# Side-chain requirements for an antibody against a gp6-like connector protein

The target was a phage gp6-like head-tail connector protein: MYITLEQAKKHLLVDEDFRADDMYILDLIAVAEDSVSKHLDIALDELEVGGTLPPAIIHAMLLMIGNLYANREPVSYGTVVKIPYSYEYLIGLYRKYTIK

The starting binder was an antibody Fv: VH: DVQLQESGPSLVKPSQTLSLTCSVTGDSITSDEWSWIRKFPGNRLEYMGYVDYSGKAEYNPSLKSRISITRDTSKNQYYLDLNSVTTEDTATYYCANYYGDYWGQGTLVTVSA VL: DIVLTQSPATLSVTPGNSVSLSCRASQSISYGLHWYQQKSHESPRLLIKYADEPESGIPSRFRGRGRGTRFRLSINSVETEDFGMYFCQQISGSPYTFGGGTKLEIK

The predicted pose of the binder on its target:
């Protein structure tokens, strides 16, 4: 995974030894990965630079994880979630200019 | 420094209750969640259930009519009771924390007439 | 119950060579997979948690990857102490089932 559980916990201000939310946070990481891939219509491994993703993409994923964790909303296909404008800006830097 | 040790009988007769104790040292039993896992002859592992931070248990549905997992915070121990055993319950029984970081050494329990 | 299928059942390897072990889940489990090593007469030892995070003190030659239904454990340059059983466990949904195991043995 492109964001480790440790990185996500640091962003969320969750102690490393608090493990009760680990699977939930891992599910949010997976949602962020899928959301970026779907928004950009690209497999994430095609965005890799040196085995990781561009910093803007990483930060956009962390913003999504933080928003979802703070609200504890269920995440599923088709769920409408209010996303920070900064997320849309960062993803937009990598968006292909094609009609979808 | 967290250590787990299983204790209990190595031989149990069919139809009896198998009762095991896991003794935890190096940390408080209330700071984690605690599991029982067994390994059958032939290297098949089965997750039996666990007891959570609050003392509430969750069981493998295949066992839930026969299994009880409880804890005693004053003794820093948790327990497995498996009722109405048969020879199919012969296995090595392990205690472990919920997250799989710590395991006991395992105890072989044979169910035989 | 979520079924985990490990393959191959037995893997013979000469020390120094690299191997890859497979675990497949009957439904998506996200990153909810652990890998264990169990040597003869020992308790299981957690190697990799959450599909790709090494447990503390695990040699760097062990690497996990995967998400969803397909998972792999890689061992680069197998050492003699690595021989034994390897099990995957899913932790996505109770009961937290185990795979049938892969035996890693000397060729």
């Amino acid at each position: 995974m492109y964001i480790t559980l440790e990185q996500a916990k640091k962003h969320l201000l969750v102690d490393e030894d608090f493990r009760a939310d680990d699977m939930y946070i891992l599910d949010l990481i997976a949602v962020a990965e899928d959301s970026v891939s779907k928004h950009l219509d690209i497999a994430l491994d095609e965005l890799e630079v040196g085995g990781t993703l561009p910093p803007a993409i990483i930060h956009a994923m962390l913003l999504m994880i933080g928003n979802l964790y703070a609200n504890r909303e269920p995440v599923s296909y088709g769920t409408v979630v209010k996303i920070p404008y900064s997320y849309e800006y960062l993803i937009g830097l990598y968006r292909k200019y094609t009609i979808k | 420094d967290v250590q787990l040790q299983e204790s209990g009988p190595s031989l149990v007769k069919p139809s009896q209750t198998l009762s095991l104790t896991c003794s935890v040292t190096g940390d408080s039993i209330t700071s984690d969640e605690w599991s029982w896992i067994r390994k059958f002859p032939g290297n098949r592992l089965e997750y039996m259930g666990y007891v959570d931070y609050s003392g509430k248990a969750e069981y493998n549905p295949s066992l839930k009519s026969r299994i009880s997992i409880t804890r005693d915070t004053s003794k820093n121990q948790y327990y497995l009771d498996l009722n109405s055993v048969t020879t199919e319950d012969t296995a090595t029984y392990y205690c472990a924390n919920y997250y799989g970081d710590y395991w006991g050494q395992g105890t072989l329990v044979t169910v035989s007439a | 119950d979520i079924v985990l299928t490990q393959s191959p059942a037995t893997l013979s390897v000469t020390p120094g060579n690299s191997v890859s072990l497979s675990c497949r889940a009957s439904q998506s489990i996200s990153y909810g997979l652990h890998w264990y090593q169990q040597k003869s007469h020992e308790s299981p030892r957690l190697l990799i948690k959450y599909a790709d995070e090494p447990e503390s003190g695990i040699p760097s030659r062990f690497r996990g990857r995967g998400r969803g239904t397909r998972f792999r454990l890689s061992i680069n340059s197998v050492e003699t102490e690595d021989f034994g059983m390897y099990f995957c466990q899913q932790i996505s949904g109770s009961p937290y089932t185990f795979g049938g195991g892969t035996k890693l043995e000397i060729k």

Numbering runs sequentially along each chain; binder residues are marked heavy or light, and all others are the target's. The largely helical site combined a nonpolar patch (M1, L5, M23, L26, I29, A30) with acidic residues (D17, D22, D27, E33, D34), polar T4 and basic R19. All structures and binding effects were predicted, and experiments might disagree. Each mutant was made from, and compared with, the best design so far, the incumbent.

## 1. Light Y31->F, Y50->R and D52->N

Light Y31 lay against M1 and A30 and hydrogen-bonded to E33. Light Y50 covered L5 and L26 and bonded to D22, while light D52 engaged the M1 backbone. Together the mutations were expected to hurt severely, and no reliable pose emerged. Losing both tyrosine hydroxyls may have contributed.

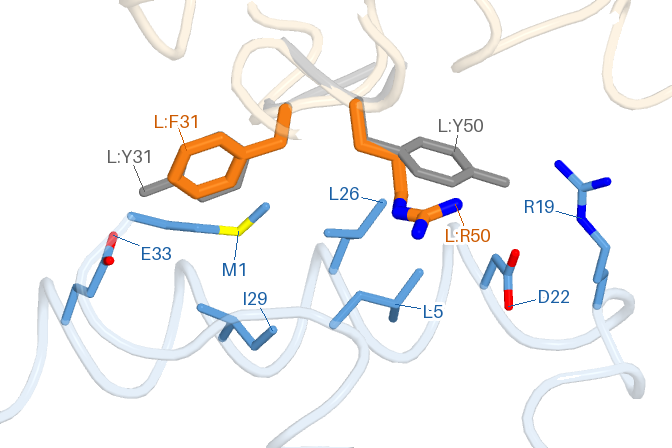
Light Y31->F and Y50->R overlaid on the earlier pose, with old side chains gray, new ones orange, and target residues including D22, L26 and E33 blue. Dashes in these pictures mark polar contacts in a single prediction; some don't hold up in repeat predictions, and the text doesn't count them.

## 2. Light S92->R

Light S92 only grazed M23. Arginine was expected to help, and this mutant became the incumbent. Light R92 formed a salt bridge with D27, while light R67 gained a hydrogen bond to the A30 backbone. The long cationic side chain probably paid off by reaching an acid that serine could not.

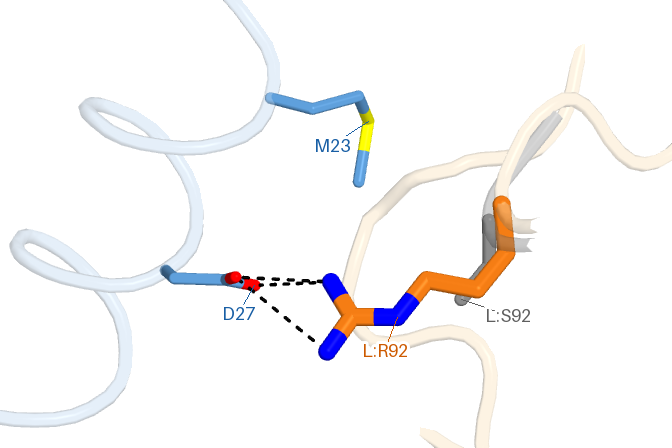
Light S92->R with target M23 and D27.

## 3. Heavy Y99->R, light G32->F and light D52->K

Heavy Y99 rested on R19, light G32 brushed M23, and light D52 bonded to the M1 backbone. The combination was expected to hurt greatly and could not be placed with confidence. Repulsion from R19 or crowding at the former glycine were possible causes.

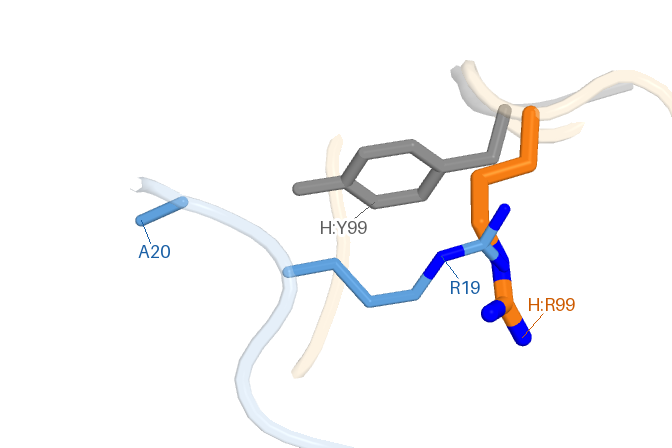
Heavy Y99->R overlaid on the earlier pose, with target R19 and A20.

## 4. Light Y31->I

In the incumbent, light Y31 spanned M1, L26, A30 and E33, hydrogen-bonding to the last. This mutation alone was expected to hurt badly, leaving no dependable pose. Isoleucine kept nonpolar character but presumably replaced neither the broad ring nor its hydroxyl.

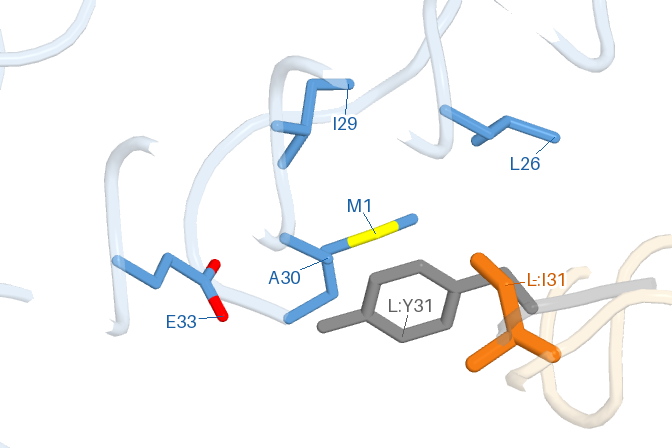
Light Y31->I with target M1, L26, A30 and E33.

## 5. Light Y50->L, D52->I and E53->R

Light Y50 contacted L5, D22, M23 and L26; light D52 and E53 bonded to the backbones of M1 and L5, respectively. Replacing all three was expected to hurt severely. The binding mode became uncertain, perhaps because several hydrogen-bonding groups changed at once.

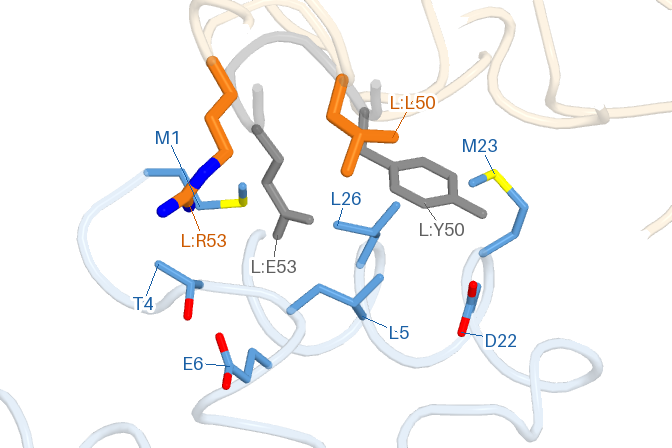
Light Y50->L and E53->R with target M1, L5, D22 and L26.

## 6. Light E53->L

Light E53 touched M1 and hydrogen-bonded to the L5 backbone. Leucine was expected to make little difference, so the incumbent stayed. It lay against M1 and T4, suggesting that the hydrogen bond was dispensable or that new packing offset its loss.

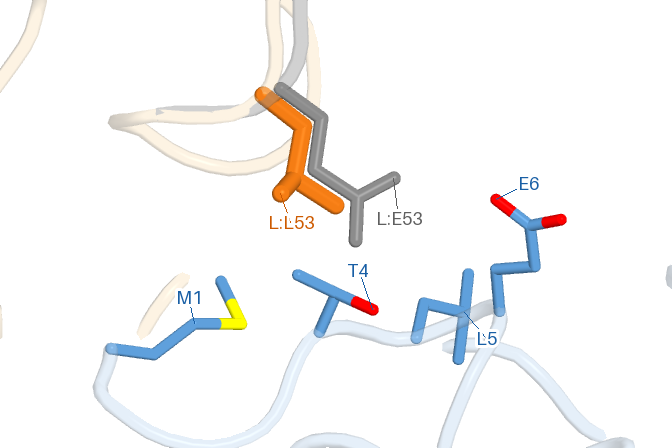
Light E53->L with target M1, T4 and L5.

## 7. Light Y31->W

Light Y31 combined nonpolar packing with its hydrogen bond to E33. The larger ring was expected to hurt. Tryptophan kept the packing partners and added I29 but lost the bond. Since isoleucine had fared worse, both an aromatic face and the hydroxyl seemed to matter.

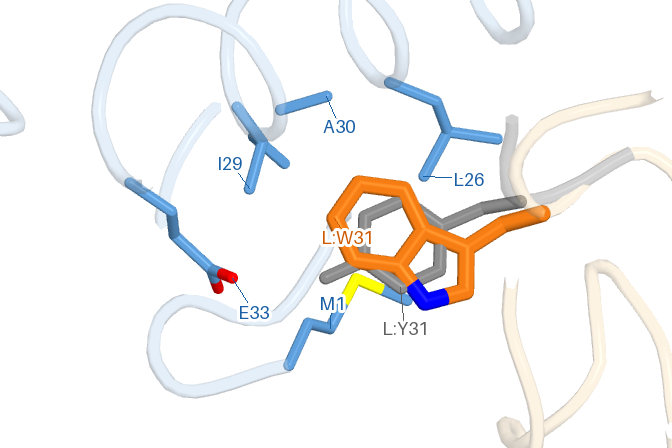
Light Y31->W with target M1, L26, I29, A30 and E33.

## 8. Light Y31->H and I91->L

Light Y31 bridged the nonpolar patch and E33, and light I91 leaned on M23. The pair was expected to hurt greatly, and no convincing complex resulted. Histidine may have been too small and polar to replace tyrosine, although its effect was not isolated.

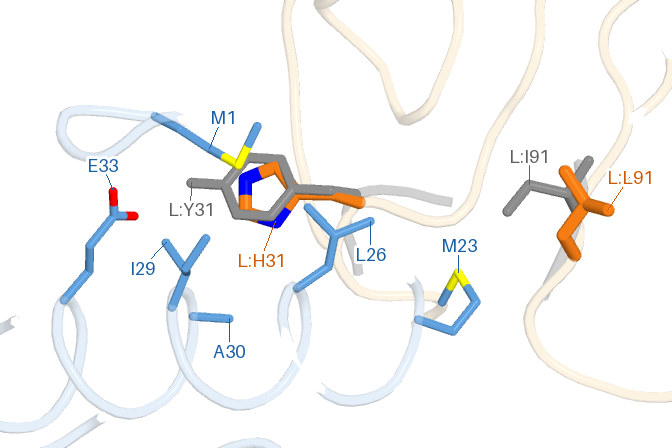
Light Y31->H and I91->L with target M23, L26 and E33.

## 9. Light I91->F

Light I91 contacted only M23. Phenylalanine here was expected to hurt. It still met M23, but light Y31 lost its packing against E33 while light E53 gained packing against L5. The bulkier ring may have nudged the interface out of its preferred fit.

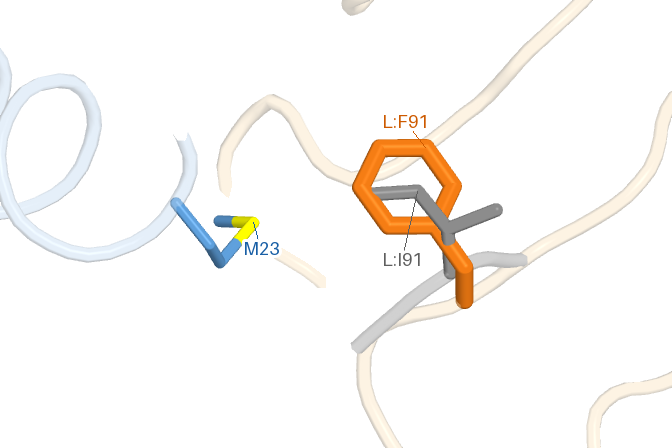
Light I91->F with target M23.

## 10. Heavy Y99->E, light S30->Y and light Y50->L

Heavy Y99 lay against R19, light S30 hydrogen-bonded to D27, and light Y50 bonded to D22 beside the nonpolar patch. These mutations were expected to hurt badly and gave no trustworthy pose. Any attraction between glutamate and R19 was apparently outweighed by the lost rings or the added bulk near D27.

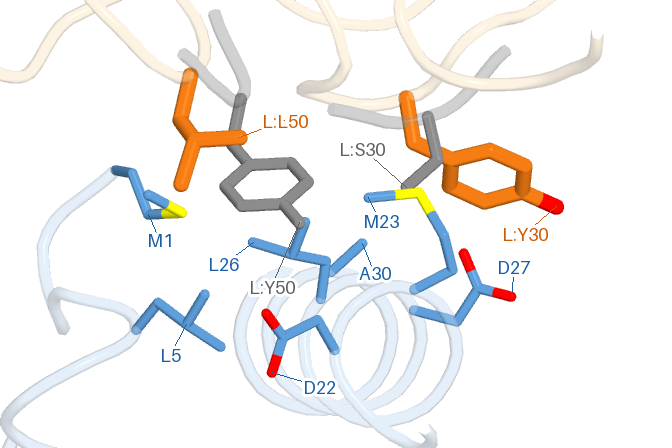
Light Y50->L and S30->Y with target L5, D22, L26 and D27.

## 11. Light Y50->M

Light Y50 covered L5, M23 and L26 and bonded to D22. Methionine was expected to hurt. It retained only L5 and L26. Elsewhere, heavy D32 replaced heavy D101 as the salt-bridge partner of R19, heavy Y98 met R19, heavy Y53 bonded to the D17 backbone, and light I91 left M23. The Fv seemed to have shifted without recovering what tyrosine supplied.

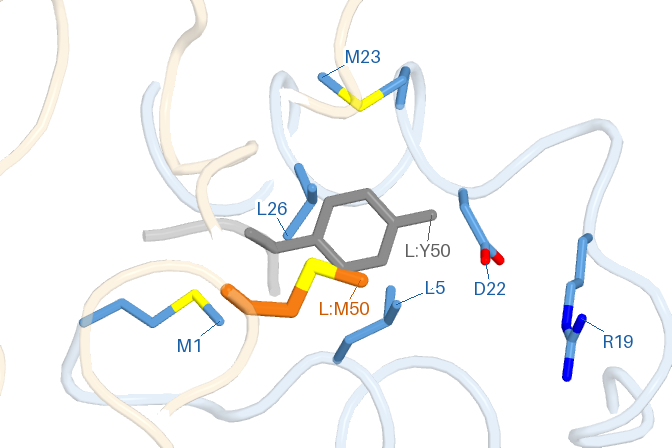
Light Y50->M with target L5, R19, D22, M23 and L26.

## 12. Light S30->H

Light S30 made a hydrogen bond to D27. Histidine was expected to hurt severely, and the Fv could no longer be positioned reliably. A ring probably fitted poorly where a small hydroxyl had sat, consistent with the tyrosine in mutant 10.

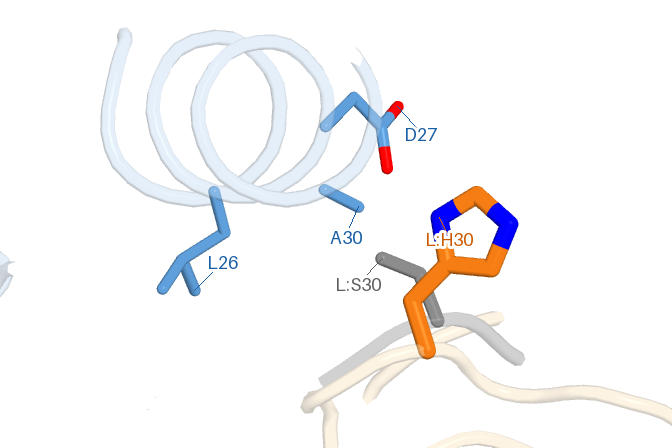
Light S30->H with target L26, D27 and A30.

## 13. Heavy D101->H, light I29->T and light Y31->M

Heavy D101 formed a salt bridge with R19, light I29 skimmed M23, and light Y31 reached across the nonpolar patch to E33. This set was expected to hurt greatly, with no credible pose. Removing light Y31 might have sufficed, though losing the acid could have added to the cost.

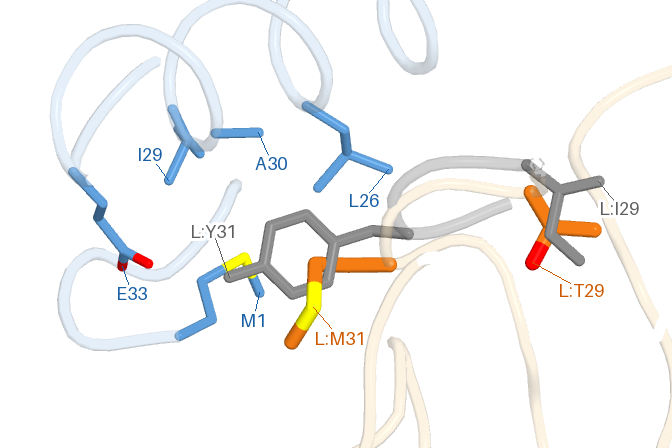
Light Y31->M and I29->T with target M1, L26, A30 and E33.

## 14. Heavy E33->D, light S30->T and light P95->I

Light S30 bonded to D27; heavy E33 and light P95 had no persistent target contact. The mutations were expected to help, and all three entered the incumbent. Light T30 kept the bond and added packing against A30, while the other two still made no stable contact. Packing of light Y50 against D22 and light I91 against M23 was lost. Threonine's extra methyl group was a plausible, though unisolated, source of the gain.

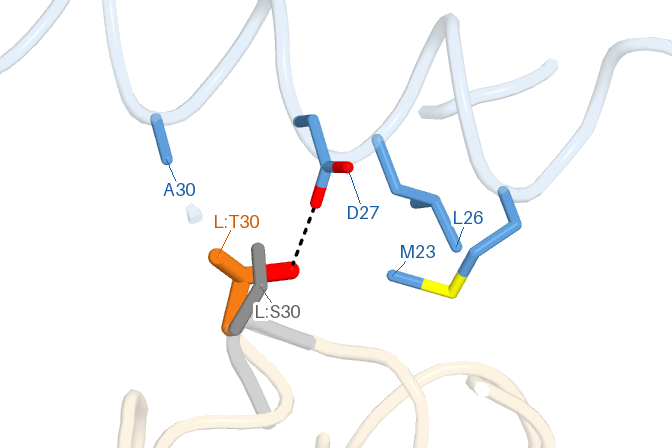
Light S30->T with target D27 and A30.

## 15. Heavy Y53->R and Y98->R

Neither tyrosine touched the target consistently. The two arginines were expected to help and were carried forward. Heavy R53 merely grazed D17, and heavy R98 found no lasting partner, so direct contacts did not explain the gain. Longer-range attraction to the acidic target was one possibility.

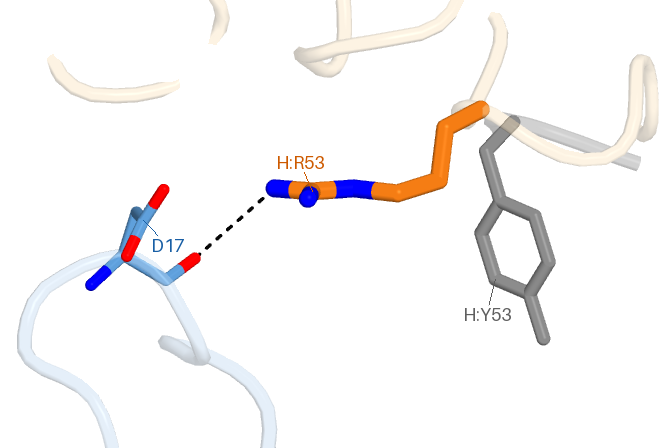
Heavy Y53->R with target D17.

## 16. Light I29->W

Light I29 had only marginal contact with M23. Tryptophan was expected to hurt badly, and the incumbent was retained. The new ring made no sustained target contact, and light Y31 lost its packing against L26. The isoleucine probably supported the loop that presented light T30 and Y31.

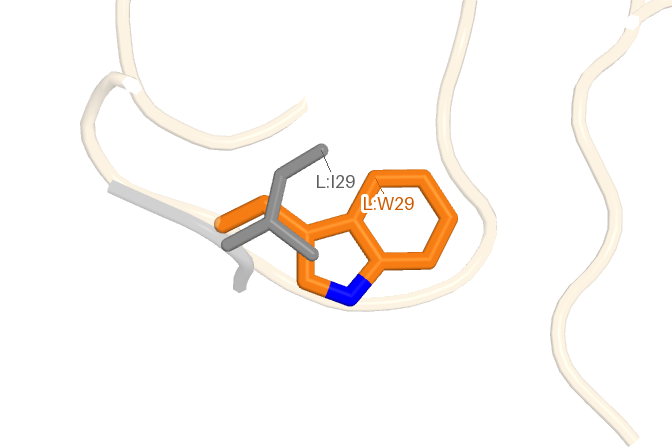
Light I29->W, with no target residue near enough to be drawn.

## What the target favored

Mutant 15 was the best design, predicted to be far better than the start. It carried heavy E33->D, Y53->R and Y98->R with light S30->T, S92->R and P95->I.

Its sequence was: VH: DVQLQESGPSLVKPSQTLSLTCSVTGDSITSDDWSWIRKFPGNRLEYMGYVDRSGKAEYNPSLKSRISITRDTSKNQYYLDLNSVTTEDTATYYCANRYGDYWGQGTLVTVSA VL: DIVLTQSPATLSVTPGNSVSLSCRASQSITYGLHWYQQKSHESPRLLIKYADEPESGIPSRFRGRGRGTRFRLSINSVETEDFGMYFCQQIRGSIYTFGGGTKLEIK

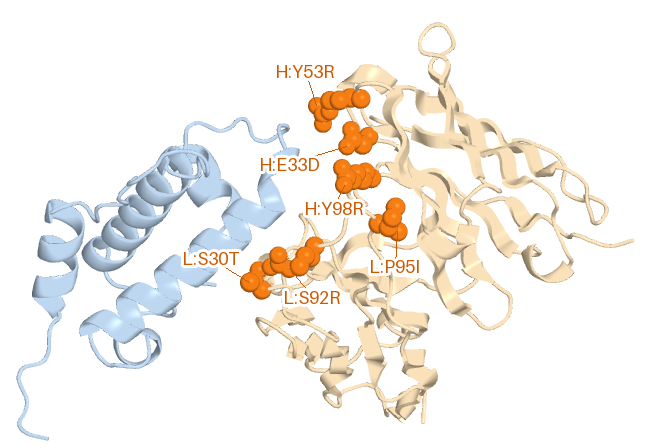
The final complex, with the target pale blue, the binder pale orange, and side chains differing from the start as orange spheres.

The predictions favored an interface carried mainly by the light chain, with two tyrosines over the nonpolar patch. Light Y31 covered M1, L26 and A30 and bonded to E33. Light Y50 covered L5 and L26, its hydrogen bond now going to R19 rather than D22. Beside them, light position 30 suited a small hydroxyl-bearing residue facing D27.

Around this center, the modelled complex paired opposite charges: light R92 with D27, framework light R67 with E33 and D34, and heavy D101 with R19, against which heavy Y99 also rested. Light D52 and E53 held the backbone at M1 and L5, although light position 53 tolerated leucine. The individual importance of light D52, light R67, heavy Y99 and heavy D101 was not tested.

Overall, the predictions favored adding arginine toward the target's acids while preserving the central fit. They disfavored replacing either central tyrosine or placing bulky rings at light positions 29, 30 and 91.